# Fitting a nanobody to an antibiotic biosynthesis monooxygenase

The target is an antibiotic biosynthesis monooxygenase from Actinomycetota. Its site has two parts: a helical surface that mixes acidic and hydrophobic side chains, and a neighboring strand with a short loop leading into it.

Target sequence: MATSLYARIHARPGHEQAVANLLATLAPAVQSEPGNLAFEPWRETDSAGTFFVYEVYADDEAFAAHLAAPHCEEFNTALAEHVTGGKSELTTLDALLETA

Starting nanobody: QVQLVETGGGLVQAGGSLRLSCAASGNIFSAYLIGWFRQAPGKQRELVAAIKADGRELYADSVKGRFTISRDNTKGSVYLQMNSLKPEDTAVYYCAAIFLYHGQGYEAYWGRGTQVTVSS

The two are predicted to dock like this:
Amino acid sequence: MATSLYARIHARPGHEQAVANLLATLAPAVQSEPGNLAFEPWRETDSAGTFFVYEVYADDEAFAAHLAAPHCEEFNTALAEHVTGGKSELTTLDALLETA
Amino acid sequence: QVQLVETGGGLVQAGGSLRLSCAASGNIFSAYLIGWFRQAPGKQRELVAAIKADGRELYADSVKGRFTISRDNTKGSVYLQMNSLKPEDTAVYYCAAIFLYHGQGYEAYWGRGTQVTVSS
């Protein structure tokens, strides 16, 4: 059914604003994807270089389309020089609560 | 590293059939998804059909019942059988392999694409 995940992004020291700007550009593009149900970027209050994004896609087809989207390719290419490890960290989620 | 090469595109009349082939160099069995995307002029790439690592097949609603994806694990090849073709199926078709790395990023490998043109 729905594909839920979160992303963690660890900006290199001094690159925090560059990462924030890249996320600000990416968010409207992802939110315009027909199958995106949530794309919610956050910055940790007490860690200026740590970003978190909660994402939900309608199904596996929608998530596959998201991963293949040109705006995602552009973001990941630009992101690489600004983050430790060279890319965001994705963790898929299973729903904890089942609907009756 | 993975390299993908598509073949089988061409010109076909509406209602006709084509079979696309994708030859992969490298191990694609662990891919989150291996399959076919297409891009018509002026449009974004969209999923057509794919096989997930767990063996589940995905199809875009617009092709369900008409297209069938399959793979040959011994040859490392992926196929798309396209039946009952319509003019709106006209696009460049790309083979793609997408890998998700547990708790980390992803990588996508793309072929150069093969043109499919469906005349009315």

All structures and outcomes here are model predictions, so experiments might tell a different story. Residues are numbered sequentially along each chain, not by an antibody scheme. Each round makes swaps in the incumbent, the best design so far.

## CDR3 along the strand, CDR1 on the helix

What happens when the binder's CDR3 takes His102 to Pro and Gln104 to Glu? The modelled interface holds about level, and the starting design stays. Position 102 only grazes target Leu90 either way. Glu104 adds a backbone hydrogen bond to Leu90, and binder Tyr106 settles against target Asn76, but these bring no net gain.

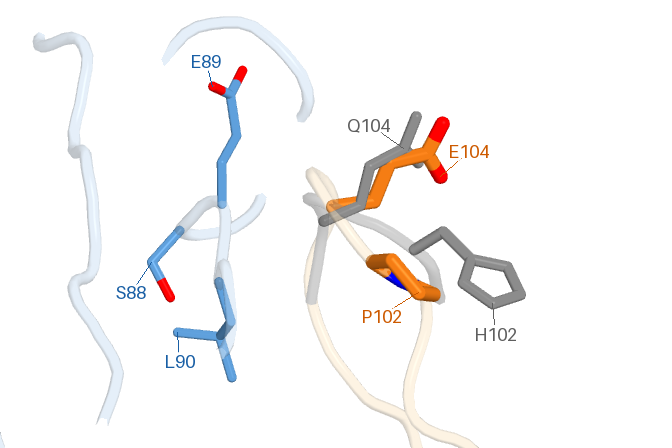
His102 to Pro and Gln104 to Glu near target Ser88, Glu89 and Leu90, with old side chains gray, new ones orange and target residues blue. Dashes in these pictures mark polar contacts in a single prediction; the description keeps to bonds found in a majority of the models.

How about Gly105 to Ala and Tyr106 to Val, further along CDR3? The pair scores about the same as the incumbent and is not kept. Valine still touches target Leu90 but gives up tyrosine's contact with Leu67 and hydrogen bond to Asn76. Both new residues engage target Lys87, Ala105 by packing and Val106 by a backbone hydrogen bond, which may compensate.

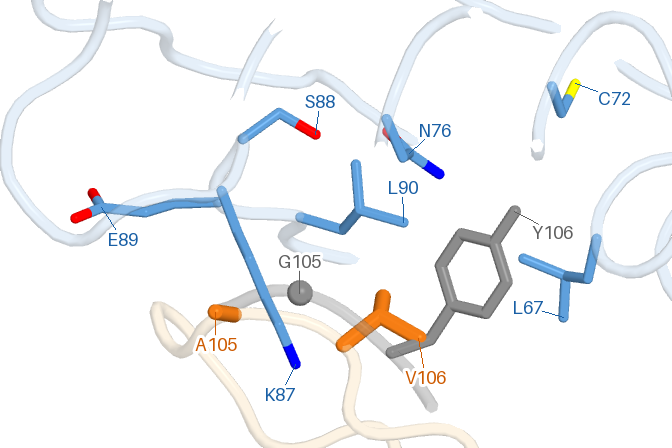
Gly105 to Ala and Tyr106 to Val among target Leu67, Asn76, Lys87 and Leu90.

What if Tyr106 to Val comes with Gln104 to Glu? This version underperforms in silico, and its placement on the target is uncertain. Each swap has appeared in a neutral pair, so perhaps losing the tyrosine ring is tolerable only with help such as Ala105.

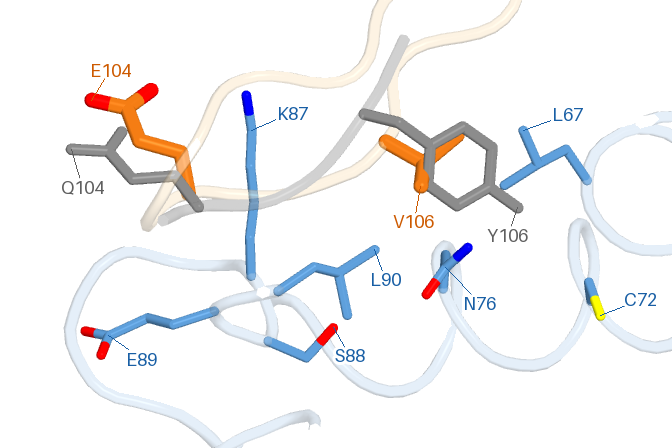
Gln104 to Glu and Tyr106 to Val with target Leu67, Asn76 and Lys87 through Leu90.

Can the binder take Leu33 to Pro in CDR1 and Gly103 to Ser in CDR3? The modelled interface deteriorates sharply, leaving no dependable pose. In the incumbent, Leu33 rests on target Ala64 and Gly103 hydrogen-bonds backbone to backbone with target Leu90. Adding proline and removing glycine both restrict the backbone, so either could distort these contacts.

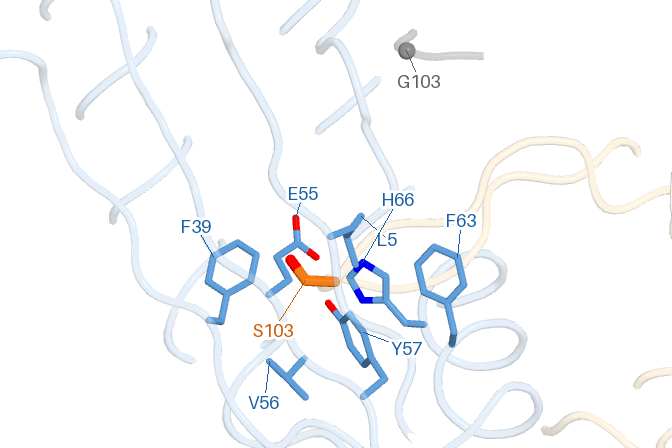
Gly103 to Ser, with the variant laid onto the earlier design's pose and target residues including Tyr57, Phe63 and His66 drawn.

## The charged flanks and their neighbors

What comes of Lys52 to Met in CDR2 and Glu107 to Asp in CDR3? The modelled interface improves, and both swaps enter the incumbent. Met52 still lies against target Asp60, though lysine's salt bridge is gone. Asp107 forms a salt bridge with target Lys87, where the longer glutamate had no steady partner, and binder Tyr106 gains packing against target Asn76. The new charge pair is a plausible cause, but neither swap is tested alone.

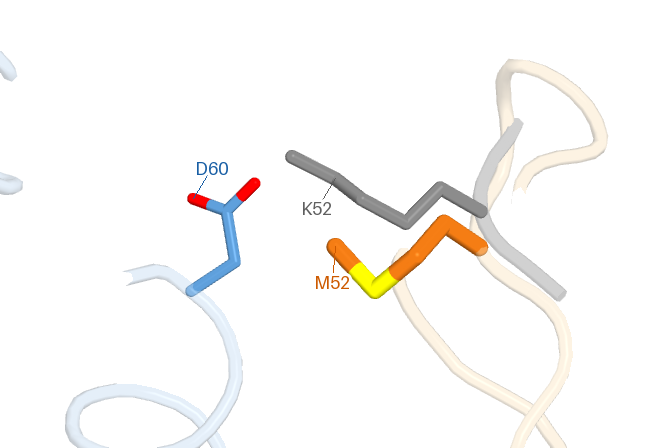
Lys52 to Met beside target Asp60.

How do Leu58 to His in CDR2 and Gln104 to Arg in CDR3 fare? They score below the new incumbent. His58 leaves target Asp60 and just brushes Glu61, while Arg104 finds no firm partner. Binder Tyr32 and Met52 gain helix contacts, apparently too little to offset two losses: framework Leu47 against target Glu61, and the backbone hydrogen bond that the incumbent's Gly105 makes with target Ser88.

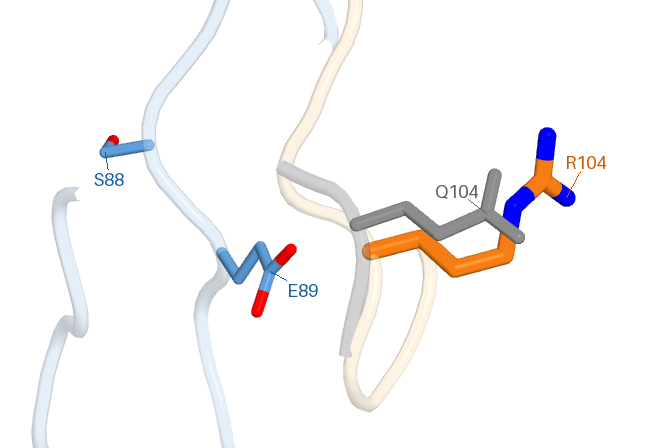
Gln104 to Arg next to target Ser88 and Glu89.

And Tyr32 to Met in CDR1, with Arg56 to Lys in CDR2? The calculation disfavors the pair. Methionine preserves tyrosine's packing against target Phe63 and Leu67, but lysine drops arginine's salt bridge to target Asp60. Positive charge alone may not suffice here, since arginine reaches further and offers a carboxylate a broader hydrogen-bonding group.

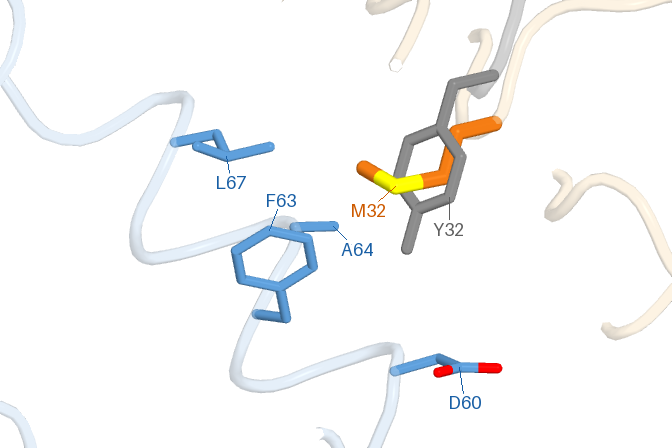
Tyr32 to Met with target Asp60, Phe63, Ala64 and Leu67.

What do the aromatic CDR3 swaps His102 to Phe and Gln104 to Trp bring? The design underperforms in silico. Phe102 reaches target Thr92, but Trp104 only skims the strand. Meanwhile binder Leu100 loses the packing it now has against target Leu90, and Gly105 loses its bond to Ser88, suggesting that the added bulk shifts the loop.

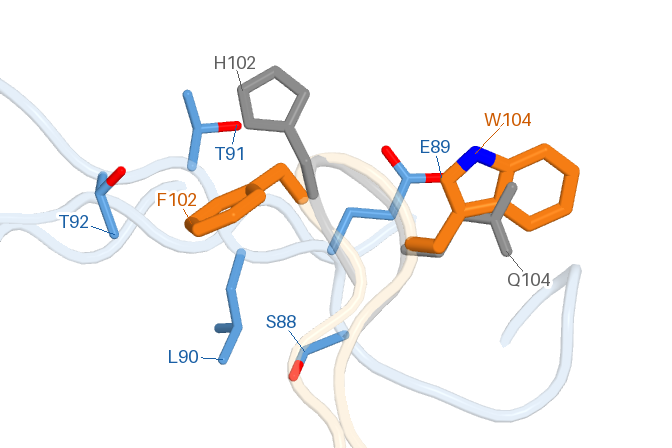
His102 to Phe and Gln104 to Trp along target Ser88 through Thr92.

## The helical surface

Where do Arg56 to Tyr and Tyr106 to Val leave the binder? It scores far below the incumbent. Tyr56 cannot replace the salt bridge to target Asp60. Val106 still touches target Leu67 and Leu90 but, lacking a hydroxyl, loses the hydrogen bonds to Asn76 and the Leu67 backbone. Polar anchors thus vanish in separate places, probably outweighing a contact gained between binder Leu100 and target Phe63.

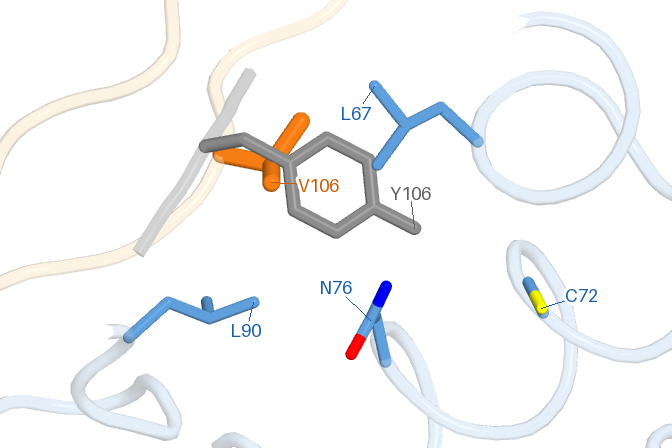
Tyr106 to Val among target Leu67, Cys72, Asn76 and Leu90.

What if CDR2 takes Arg56 to Asn and Leu58 to His? The modelled interface deteriorates. Both positions let go of target Asp60: the short, neutral asparagine has no stable contact, and histidine moves to Glu61. Binder Leu100 also comes off target Leu90. Every replacement of Arg56 has lost the salt bridge and accompanied a setback, though always alongside another swap.

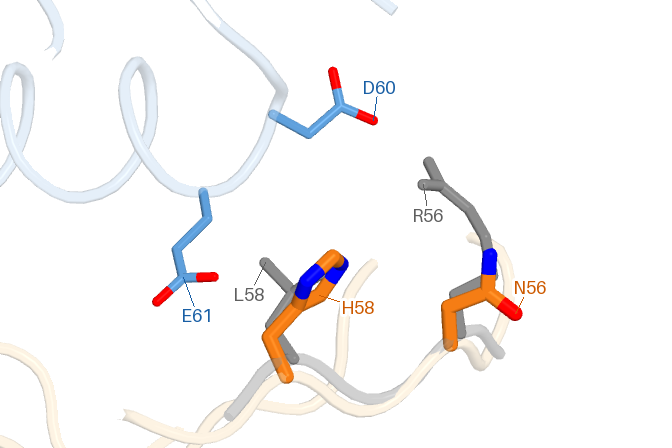
Arg56 to Asn and Leu58 to His near target Asp60 and Glu61.

How does the binder respond to Leu33 to Asp in CDR1 and Tyr101 to Phe in CDR3? It is strongly disfavored by the calculation and cannot be placed reliably. Tyr101 makes only glancing contact with target Lys87 and Leu90, so the likelier culprit is Asp33, which puts a negative charge where leucine covered target Ala64, on an already acidic helix.

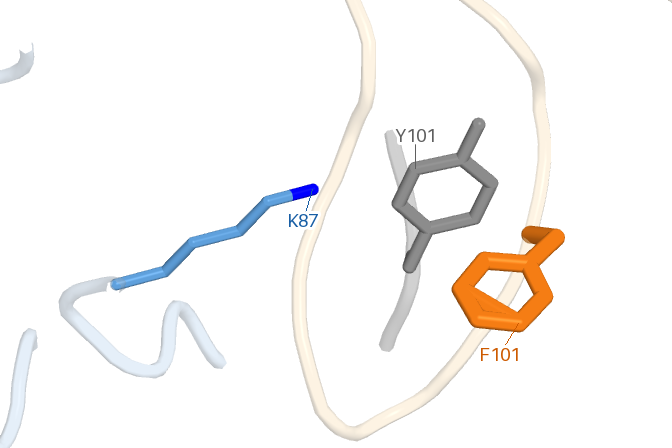
Tyr101 to Phe with target Lys87, the variant laid onto the earlier design's pose.

What about Tyr32 to Leu together with Asp107 to Thr? This design underperforms badly in silico, with no trustworthy pose to inspect. The swaps remove the ring that lies against target Phe63 and Leu67 and the charge that pairs with target Lys87, so they may loosen both parts of the site at once.

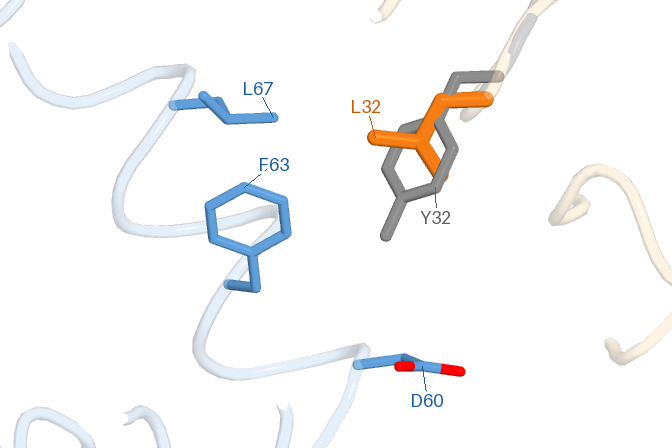
Tyr32 to Leu with target Asp60, Phe63 and Leu67.

## The target's loop

Is there room in CDR3 for Leu100 to Tyr and Gly105 to Arg? The modelled interface deteriorates greatly, and the pose becomes uncertain. In the incumbent, Leu100 sits against target Leu90 while Gly105 bonds to the backbone of Ser88. Larger side chains may prevent that close approach, and arginine would also bring positive charge near target Lys87.

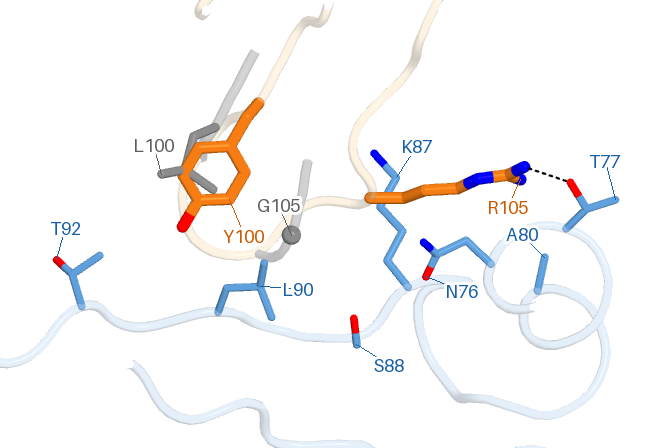
Leu100 to Tyr and Gly105 to Arg with target residues including Lys87, Ser88 and Leu90.

What happens with Gly105 to Met and Asp107 to Tyr? The result scores far below the incumbent, again without a clear pose. Methionine is neutral, so any trouble at binder position 105 is more likely a matter of size or backbone freedom than charge. Tyr107 also forfeits the acidic group facing target Lys87.

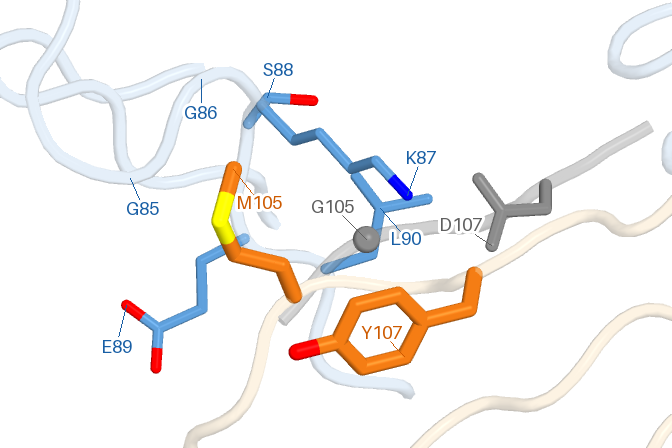
Gly105 to Met and Asp107 to Tyr beside target Gly85 through Leu90.

## Across helix and strand

How do Tyr32 to Glu and Leu58 to Ile suit the helix? The calculation disfavors them. Glu32 abandons target Phe63 and Leu67, as one might expect of a charge facing hydrophobic groups. Isoleucine, branched closer to the backbone, exchanges leucine's packing against target Asp60 for a faint touch on Glu61. Binder Leu100 loses target Leu90 as well.

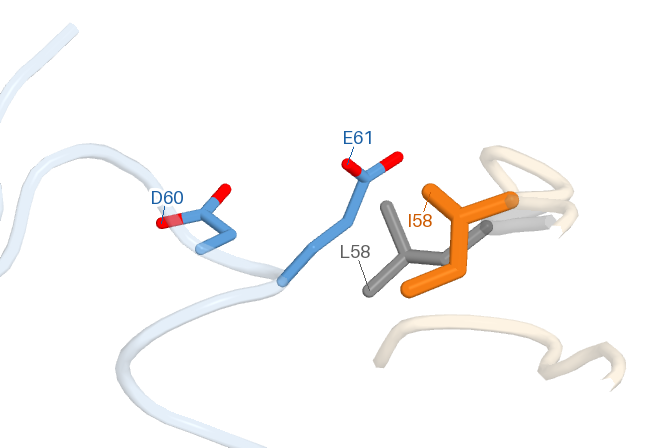
Leu58 to Ile near target Asp60 and Glu61.

What does Gln104 to Glu do alongside Ala108 to Val in CDR3? The pair outperforms the incumbent in silico and is carried forward. Glu104 again forms a backbone hydrogen bond with target Leu90, and Val108 lightly touches Leu67, where alanine had no steady contact. The gain comes even though binder Leu33 leaves target Ala64 and framework Arg45 loses its salt bridge to target Glu73. Glu104 has also appeared in a neutral pair and a losing one, so any benefit seems to depend on context.

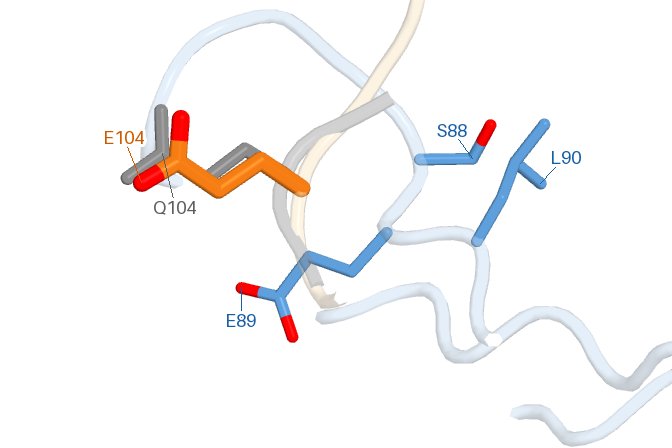
Gln104 to Glu alongside target Ser88, Glu89 and Leu90.

Do the hydrophobic swaps Gly105 to Phe and Asp107 to Leu fit this incumbent? They are heavily disfavored by the calculation. Phe105 leans on target Lys87 in place of the backbone bond to Ser88, and Leu107 reduces the salt bridge to a graze. Binder Tyr106 also loses its bond to the target's Leu67 backbone. Binder Arg45 regains target Glu73 and His102 meets target Thr92, but these appear to be poor substitutes.

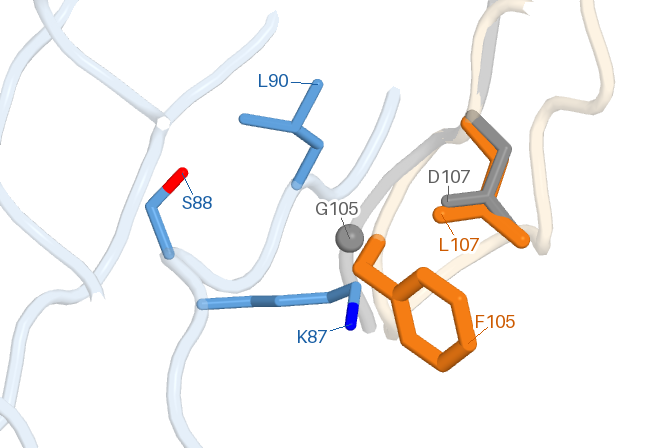
Gly105 to Phe and Asp107 to Leu with target Lys87, Ser88 and Leu90.

## The whole interface

The best design carries Lys52 to Met, Gln104 to Glu, Glu107 to Asp and Ala108 to Val. It scores far above the start in silico, and its interface is predicted with moderate confidence.

Final nanobody: QVQLVETGGGLVQAGGSLRLSCAASGNIFSAYLIGWFRQAPGKQRELVAAIMADGRELYADSVKGRFTISRDNTKGSVYLQMNSLKPEDTAVYYCAAIFLYHGEGYDVYWGRGTQVTVSS

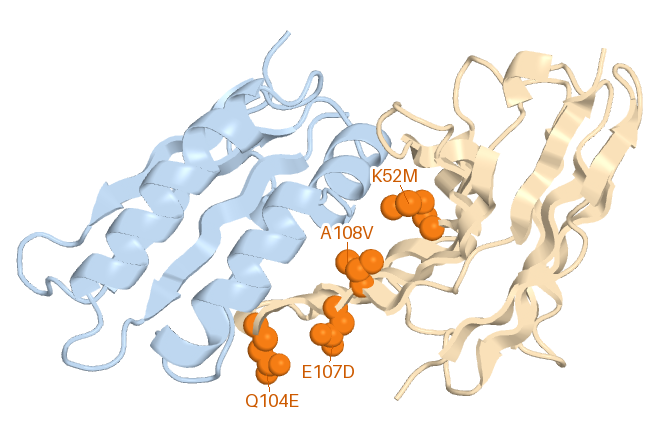
The final complex, with the target pale blue, the binder pale orange and side chains that differ from the start as orange spheres.

The predictions favor a CDR3 that lies backbone to backbone with the target, with binder Gly103 and Glu104 bonded to target Leu90, and Gly105 to Ser88. They prefer a small residue at 105, an aspartate at 107 for target Lys87, and a leucine at 100 against target Leu90. Binder Tyr106 links the two parts of the site, packing against target Leu67 and Leu90 and hydrogen-bonding to Asn76. Valine there breaks even only alongside Ala105.

On the helix, the favored binder offers an aromatic Tyr32 to target Phe63 and an Arg56 salt bridge to target Asp60, with the nonpolar Met52 and Leu58 beside it. Binder Ile98 covers target Ala64 and Leu67, and framework Phe37 and Trp110 cover Ala68, though no round tests these.

Because the swaps come in pairs, lessons about single positions remain inferences. With that caution, the predictions argue against bulk at binder position 105, an uncharged residue at 107, proline or aspartate at 33, arginine or tryptophan at 104, and the replacements tried for Tyr32, Arg56 and Leu58.